# Antibody Fv design against a Prevotella DUF4248 protein

The target is a DUF4248 domain-containing protein from unclassified Prevotella.

Target sequence: MFITNHYDQNTNQSSAIGRMELAQSYFPFLLPRSAWQKFKRLLRENPDLSGFAKQRRRTFLPSEVDTIYHHLGRP

Starting Fv, numbered sequentially along each chain: VH: QVQLVQSGAEVKKPGASVKVSCKASGYTSTGRAMHWVRQAPGQGLEWMGWILFGAGGVNYAQKVQGRVTMTADTSTSTAYMDLRSLRSDDTAVYYCARLDGYIDFAVWGQGTTVTVSS VL: DIVMTQTPLSLSVTPGQPASISCKSSQSLLYSSGKSYLYWYLQKPGQPPQLLIYEASNRASGVPDRFSGSGSGTDFTLKISRVEAEDVGIYYCMQSLEAPYTFGQGTKVEIK

Predicted complex (target, then binder):
């Protein structure tokens, strides 16, 4: 049985950032889970980013982070 | 057509405050950042910070930390930058600007001149 | 803070001739995605800045192909293959790899 990585196109998996880590870069005074919940709301509110709020993977690939930065600015 | 329209010019005395508005149109502001950049007369560009519409969040440049408050009203798509304890070296044109897709600062407001003099 | 250094600070060009502006960053602007977070803006007299080049080498919508950006890491160049009268103004590079976002000092381009 062959397993395909649905999230892996032109990426380096070792460069992925955890979703709570990325969220805390935007909300540095919140605990990790609280920062993620607030960040998830930001992602859901933007139609171009809402898929990231729904994804099962708990990390973001560098190319996904590029897309997020285009909308939210960099911390 | 995406537009950022800012409030009019202000003349202030040292120690006062100024609040500049930036109304966005032509796109959905929720879940997107608005940046503030200023330019003193004859000088270059200086980033002041950003605010996120919607769930919120701010990031202020250290130089203005403690004197600036950025807010946003999602229902009117309007961002505000409130700068307090004004000094003569705060005299500048203040711009709002936003990210759109693959570019930073792609659309800029027309600028708001703030003059601080005794 | 990432320091952005532009050279030259002033450039006087005969119409139709090329121009080249250098921008150097104090740290690499390369992100792990392979993109360099370096941007070029033109501020024409009396106007807000307008984006010319994003991510080091991509022209923004509506920007003429006489403008080109190159470089990666710490060394970047903006070239104008044939300077026209409408190209006068101050050119700024900017990094957005990390806050605070920082600009070069600006390069004033004039027509001789």
């Amino acid at each position: 049985m062959f397993i395909t990585n649905h999230y892996d196109q032109n990426t380096n998996q070792s460069s992925a950032i955890g979703r709570m880590e990325l969220a805390q870069s935007y909300f540095p005074f919140l605990l990790p889970r609280s920062a993620w919940q607030k960040f998830k709301r930001l992602l859901r509110e933007n139609p171009d980013l809402s898929g990231f709020a729904k994804q099962r993977r708990r990390t973001f690939l560098p190319s996904e982070v590029d897309t997020i930065y285009h909308h939210l600015g960099r911390p | 057509q995406v537009q950022l329209v800012q409030s009019g010019a202000e003349v202030k005395k040292p120690g006062a405050s100024v609040k500049v508005s930036c109304k966005a149109s032509g796109y959905t502001s929720t879940g997107r950042a608005m940046h503030w950049v200023r330019q003193a007369p004859g000088q270059g560009l200086e980033w002041m910070g950003w605010i996120l519409f919607g769930a919120g969040g701010v990031n202020y440049a250290q130089k203005v930390q403690g004197r600036v408050t950025m807010t946003a009203d999602t229902s009117t798509s309007t961002a505000y930058m409130d700068l307090r304890s004004l000094r003569s070296d705060d005299t500048a044109v203040y711009y709002c600007a936003r990210l759109d897709g693959y570019i930073d600062f792609a659309v800029w407001g027309q600028g708001t001149t703030v003059t601080v003099s005794s | 803070d990432i320091v952005m250094t532009q050279t030259p600070l002033s450039l006087s060009v005969t119409p139709g001739q090329p121009a080249s502006i250098s921008c150097k960053s104090s740290q690499s602007l390369l992100y792990s995605s392979g993109k360099s977070y370096l941007y070029w803006y033109l501020q024409k007299p009396g106007q807000p800045p307008q984006l010319l080049i994003y991510e080091a080498s991509n022209r923004a919508s509506g920007v003429p192909d006489r403008f080109s950006g190159s470089g990666s890491g710490t060394d970047f160049t903006l070239k104008i293959s044939r300077v026209e009268a409408e190209d006068v103004g101050i050119y700024y590079c900017m990094q957005s790899l990390e806050a605070p976002y920082t600009f070069g000092q600006g390069t004033k381009v004039e027509i001789k």

All structures and binding outcomes here are computed predictions, not measurements.

## Light CDR1 and the surrounding loops

The first variant is light Y31K+S32Y+E55M. Light Tyr31 and Ser32 rest on target Pro62, the tyrosine also touches target Val65, and light Glu55 hydrogen-bonds to target His70. Following these edits, predicted binding is greatly reduced. The Fv cannot be placed reliably, so no single edit can be blamed, and the starting design remains the incumbent.

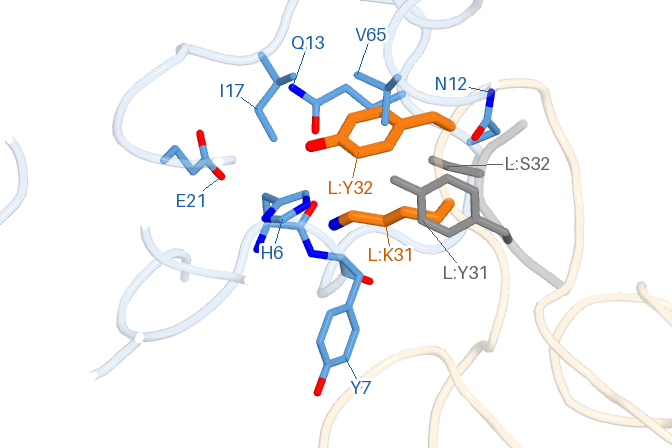
Light Y31K+S32Y near target Tyr7, Ile17 and Val65, with old side chains gray, new ones orange and target residues blue. Each close-up shows one of several predicted models, with close polar atoms joined by dashes; the discussion ignores those that don't recur across predictions.

Next is heavy A55W+G56Y with light S33W. Heavy Ala55 contacts target Arg41, Leu42 and Glu45, heavy Gly56 grazes target Phe27 and Leu42, and light Ser33 meets target Pro62 and hydrogen-bonds to Asp66. The edits severely compromise predicted affinity. No dependable complex emerges, perhaps because aromatic rings overfill these sites.

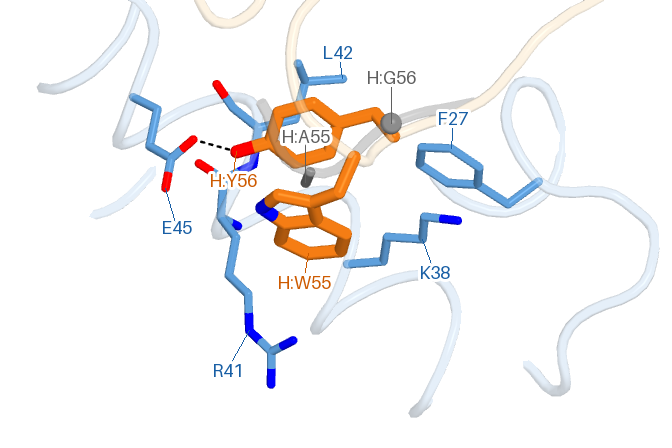
Heavy A55W+G56Y with target Phe27, Arg41, Leu42 and Glu45.

Light Y31W+Y101W enlarges the tyrosine on target Pro62 and Val65 and the one hydrogen-bonded to the backbone of target Arg74. With this pair, the Fv is expected to bind less tightly. Light Trp31 trades target Pro62 for Ile3, Asn5, Ile17 and Tyr69, while light Trp101 touches target Arg74 without the hydrogen bond. Either change could be responsible.

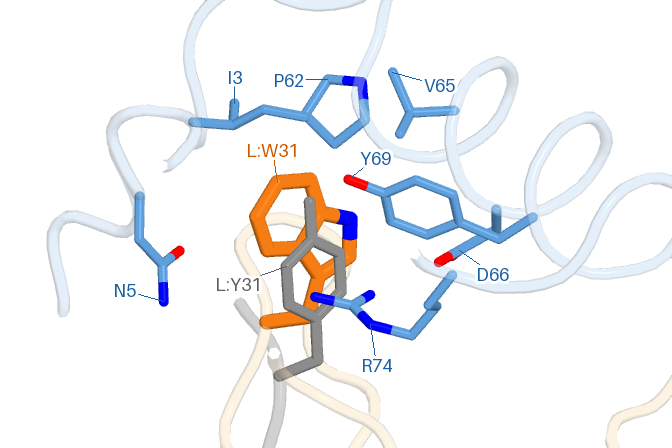
Light Y31W among target Ile3, Asn5, Pro62, Val65 and Tyr69.

Heavy R32Q+I103H replaces an arginine that hydrogen-bonds to target Asn46 and His71 and forms a salt bridge with Asp48, plus an isoleucine with no lasting contact. Following these edits, modelled binding is essentially unaltered, and the incumbent stays. Heavy Gln32 only brushes target His71, but heavy Asp100 gains a hydrogen bond to target His70, which may compensate.

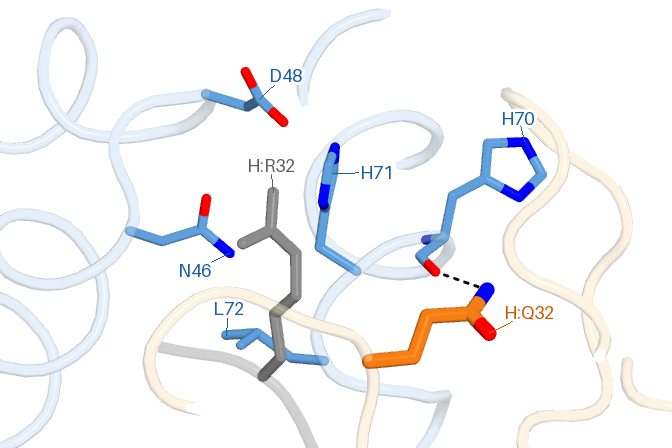
Heavy R32Q beside target Asn46, Asp48 and His71.

Light S32A removes the hydroxyl from a serine lying against target Pro62. The edit boosts predicted affinity, and this variant becomes the incumbent. The alanine keeps that contact, and heavy Asp100 now meets target His70. A methyl group probably suits the nonpolar proline ring better than a hydroxyl does.

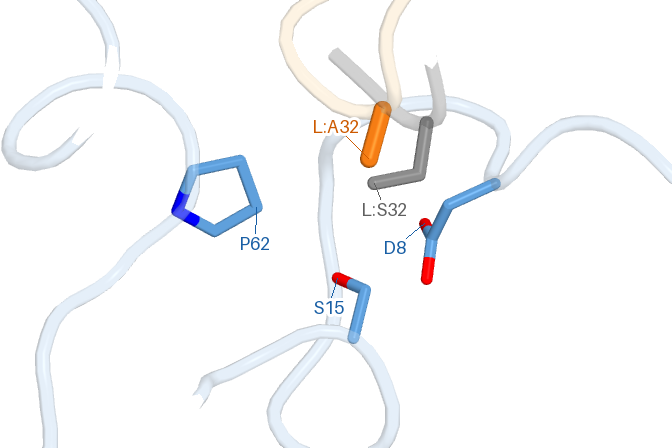
Light S32A with target Asp8, Ser15 and Pro62.

## Loops around the target's C-terminal helix

In heavy G56F+G101P with light Y101L, the heavy CDR2 glycine starts out skimming target Phe27 and Leu42, the heavy CDR3 glycine skimming target His70, and the tyrosine bonded to target Arg74. With these edits, the Fv is expected to bind far less tightly. Heavy Phe56 spreads over target Phe27, Arg41, Leu42 and Glu45, but the other new residues find no steady partner. The backbone hydrogen bond from heavy Ala33 to target His71 also disappears, suggesting poorer seating.

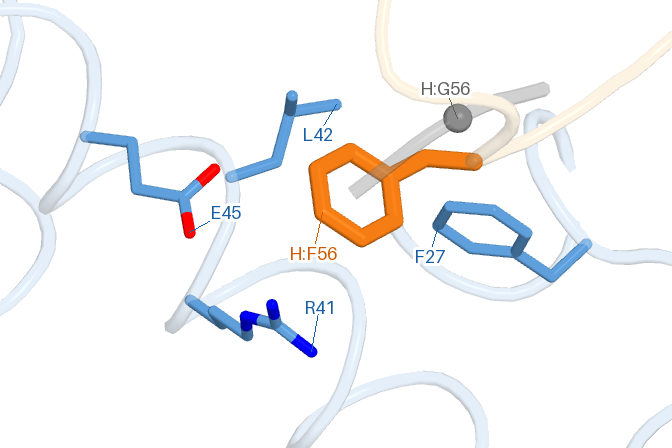
Heavy G56F with target Phe27, Arg41, Leu42 and Glu45.

Heavy G54S with light S33M+Y37F changes a glycine at the edge of target Glu45 and residues whose hydroxyls hydrogen-bond to target Asp66. Following these edits, predicted binding falls sharply, and no reliable pose is found. Neither methionine nor phenylalanine can replace those bonds, a plausible cause that this variant does not isolate.

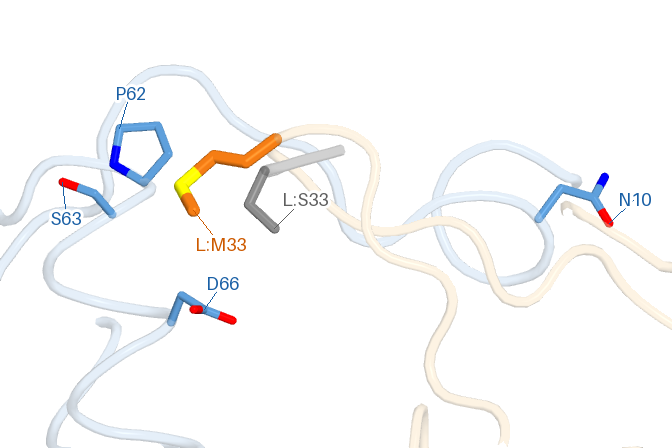
Light S33M near target Pro62, Ser63 and Asp66.

Heavy Y102V with light A32Y shrinks the residue on target His70 and enlarges the one on target Pro62. The pair compromises predicted affinity. Heavy Val102 moves to target His71, light Tyr32 adds target Ser14, and heavy Ala33 loses its hold on target His71 and Leu72. The redistributed bulk may nudge the Fv out of position.

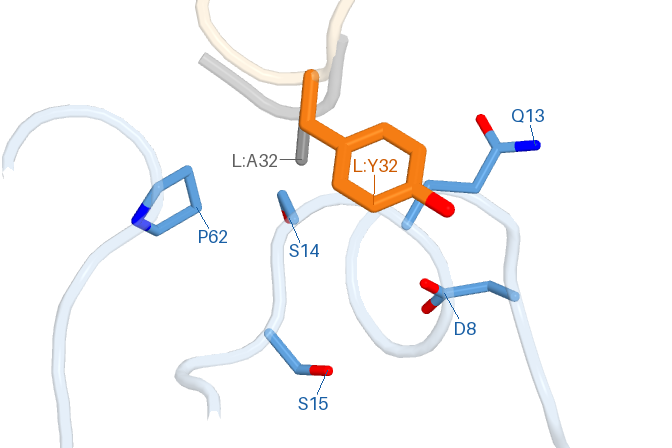
Light A32Y with target Ser14, Ser15 and Pro62.

Heavy G31S with light L30M alters a glycine whose backbone bonds to target Asn46 and a leucine without a regular target partner. With both edits, weaker binding is expected. Heavy Ser31 keeps that bond and adds another to the backbone of target Leu42, yet heavy Ala33 again lets go of target His71 and Leu72. That loss may outweigh the gain.

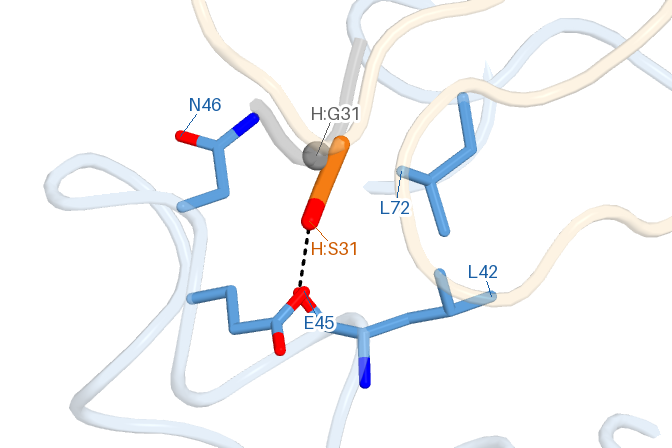
Heavy G31S beside target Leu42, Asn46 and Leu72.

Heavy T30P with light A32S puts proline in place of a threonine on target Glu45 and restores serine against target Pro62. Following these edits, computed binding is reduced. Both positions keep their partners, but heavy CDR1 loses backbone bonds to target Asn46 and His71. Proline may constrain that loop, and the serine probably gives back the earlier gain.

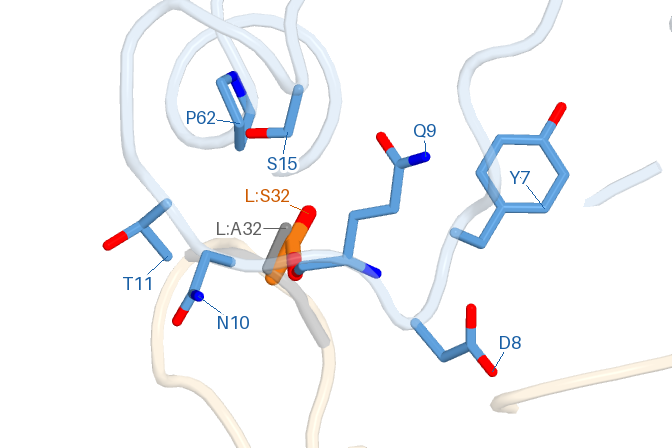
Light A32S near target Asp8, Ser15 and Pro62.

## Heavy CDR1 and CDR2 near target Tyr26, Phe27 and Leu42

Heavy V58Y enlarges a CDR2 residue that has no consistent target contact. The edit lowers predicted affinity. The tyrosine only grazes target Tyr26 and Phe29, while heavy Arg32 and Ala33 lose their hydrogen bonds to target His71, apparently a poor exchange.

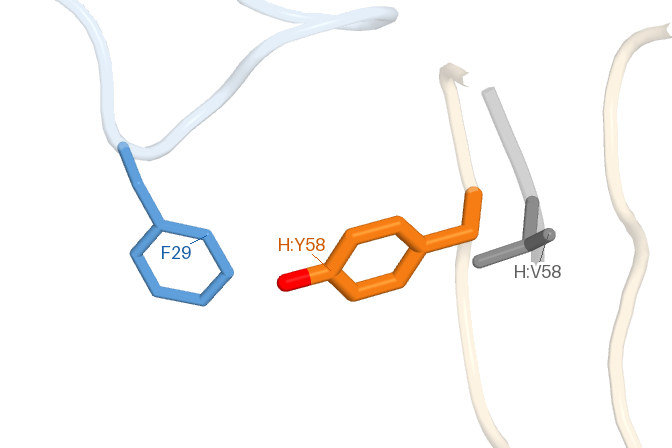
Heavy V58Y next to target Phe29.

Heavy A33L comes with light S36N. The alanine touches target Leu72 and bonds backbone to backbone with His71, while the serine makes no stable contact. With these edits, the Fv is expected to bind more tightly, and both enter the incumbent.

The pose shifts. Heavy Leu33 lies against target Tyr26, Gly73 and Arg74, and its backbone bond moves to Leu72. Heavy Leu52 gains target Phe27 and Leu42, while heavy CDR1 gives up contacts with target Glu45, Asn46 and Asp48. Better nonpolar packing around the new leucine is the likely reason, although neither edit is tested alone.

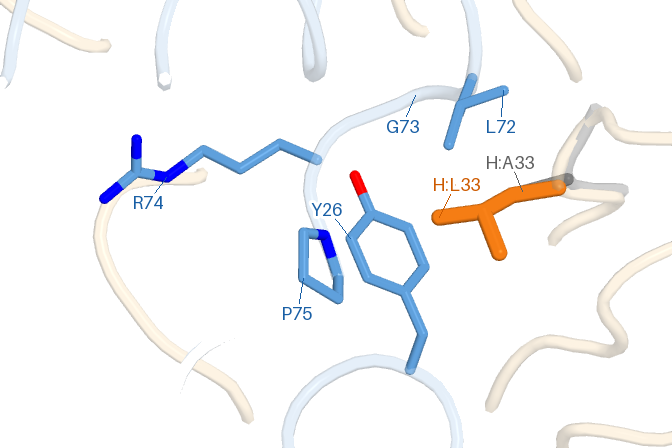
Heavy A33L with target Tyr26 and Leu72 to Pro75, the old binder overlaid on the new pose.

Heavy G57D adds a charge where glycine lightly brushes target Tyr26 and Phe27. Following this edit, predicted binding is greatly reduced. The aspartate meets target Phe27 and forms a salt bridge with Lys38, but heavy Val58, Leu99 and Asp104 lose contacts with target Phe29, Leu72 and Arg74, respectively. A carboxylate may fit poorly on this aromatic patch, or the loop may need glycine's flexibility.

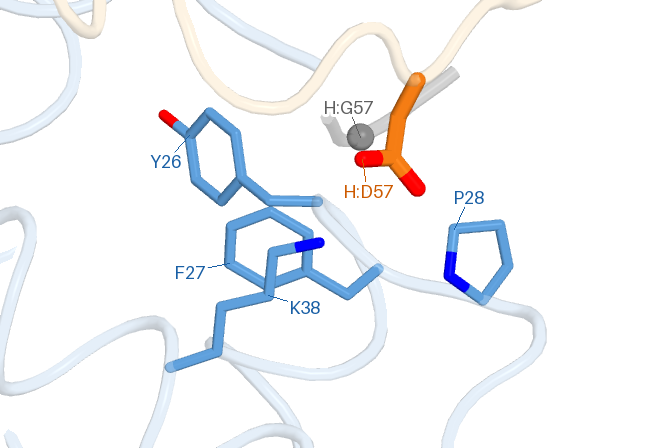
Heavy G57D with target Tyr26, Phe27 and Lys38.

Heavy G31Y replaces a glycine that now only skims target Leu42, His71 and Leu72. The edit leaves predicted affinity about level and is not kept. The tyrosine rests on target Leu42 and hydrogen-bonds to Glu45, so this pose seems to have room for a ring without profiting from it.

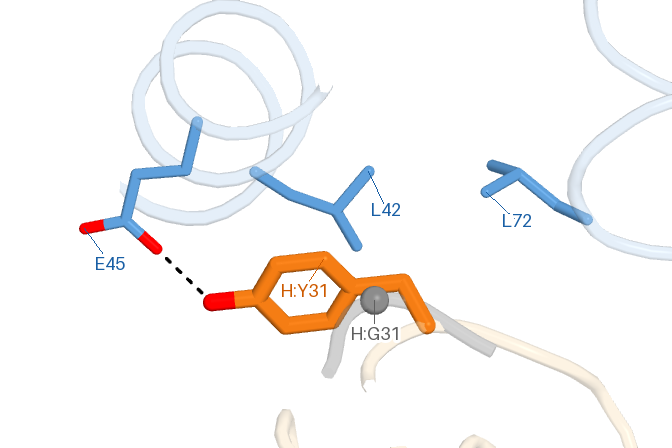
Heavy G31Y beside target Leu42, Glu45 and Leu72.

## The CDR3 loops, target His70 and the tail

Heavy W50I+Y102H with light Y37Q changes three aromatics. Heavy Trp50 covers target Ser25, Tyr26 and Pro75, heavy Tyr102 lies on target His70 and His71, and light Tyr37 bonds to target Asp66 and touches Arg74. With these edits, much weaker binding is expected. No trustworthy pose remains to explain why, though the loss of so much ring surface is a reasonable suspect.

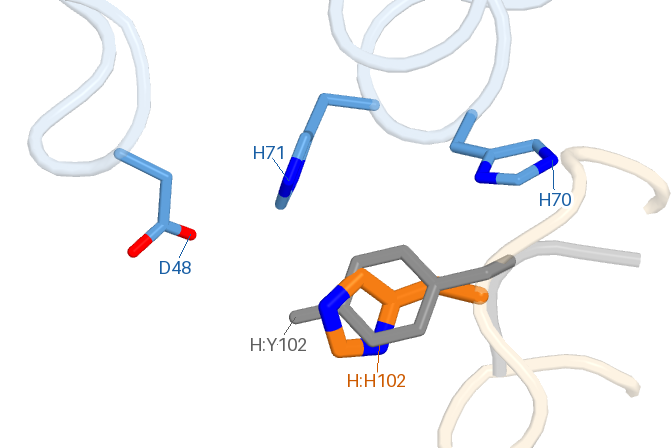
Heavy Y102H near target Asp48, His70 and His71.

Heavy Y102V returns, now with light L97R+Y101A. Heavy Tyr102 contacts target His70 and His71, the light Leu97 backbone bonds to target Arg74, and light Tyr101 bonds to the backbone of target Arg74 and Pro75. Following these edits, predicted binding is enhanced, and the variant becomes the incumbent.

Heavy Val102 keeps target His70, and light Arg97 keeps the backbone bond despite the like charge of target Arg74. Light Ala101 has no steady contact, but heavy Leu33 gains target Pro75, light Tyr37 gains target Tyr69, and light Ser96 presses on target Arg74. Removing bulk may let the target's tail settle closer.

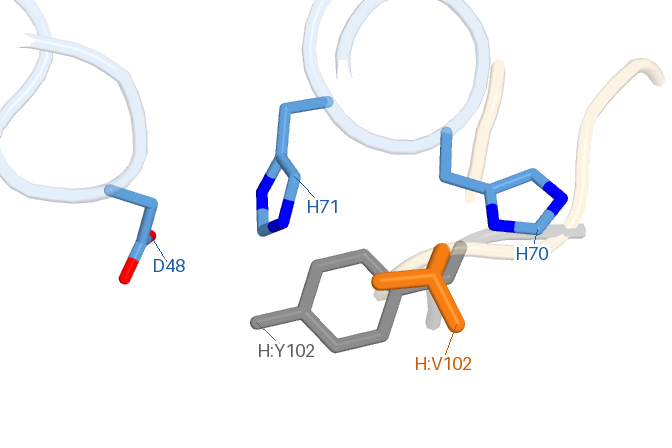
Heavy Y102V with target Asp48, His70 and His71.

Light R97L reverts the arginine whose backbone bonds to target Arg74. The edit leaves predicted affinity about the same, so the incumbent keeps arginine. The bond persists, while the charge pairing and the packing of light Ser96 against target Arg74 both go. The preceding gain therefore probably comes from heavy Y102V, light Y101A or both.

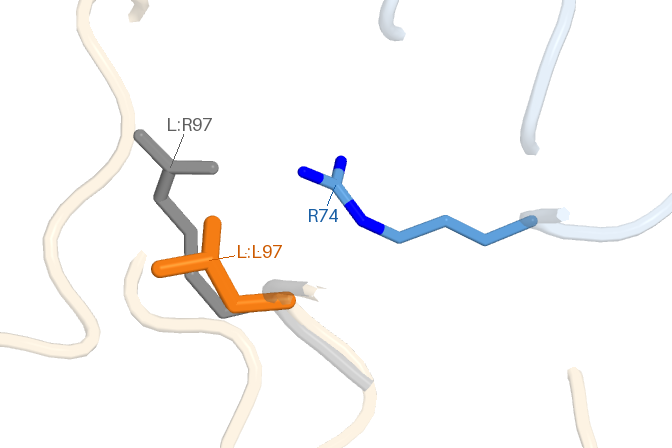
Light R97L beside target Arg74.

## The whole interface

The best design carries heavy A33L+Y102V and light S32A+S36N+L97R+Y101A, and is predicted to bind far better than the start.

Its sequence: VH: QVQLVQSGAEVKKPGASVKVSCKASGYTSTGRLMHWVRQAPGQGLEWMGWILFGAGGVNYAQKVQGRVTMTADTSTSTAYMDLRSLRSDDTAVYYCARLDGVIDFAVWGQGTTVTVSS VL: DIVMTQTPLSLSVTPGQPASISCKSSQSLLYASGKNYLYWYLQKPGQPPQLLIYEASNRASGVPDRFSGSGSGTDFTLKISRVEAEDVGIYYCMQSREAPATFGQGTKVEIK

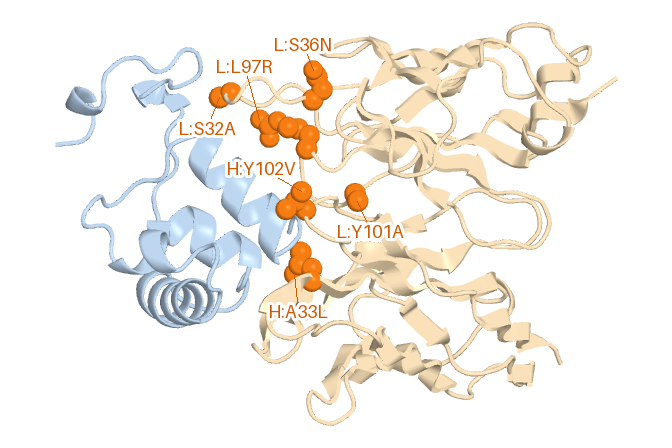
The final complex, with the target pale blue, the binder pale orange and side chains that differ from the start as orange spheres.

The predictions favor a nonpolar heavy-chain surface. Heavy Leu33, Trp50, Leu52, Ala55 and Val58 together cover target Tyr26, Phe27, Phe29, Leu42 and the tail from Gly73 to Pro75, while heavy Leu99 and Val102 meet target His70 to Leu72. Target Arg74 is held by hydrogen bonds from heavy Asp104 and the backbone of light positions 96 and 97, with leucine or arginine serving about equally at 97. In this pose, smaller side chains at heavy 102 and light 101 are favored as a pair.

Along the target's helix, the models favor light Tyr31 and a small nonpolar residue at light 32 against target Pro62. They also retain hydroxyls at light 33 and 37 for target Asp66, and light Glu55 for target His70.

The predictions argue against aspartate at heavy 57 and tyrosine at heavy 58. Less certainly, since the edits come in groups, they disfavor aromatics at heavy 55, heavy 56 or light 32, and the loss of heavy Trp50 or of the hydroxyls facing target Asp66. A new local contact is worth having only if the rest of the modelled interface stays well seated.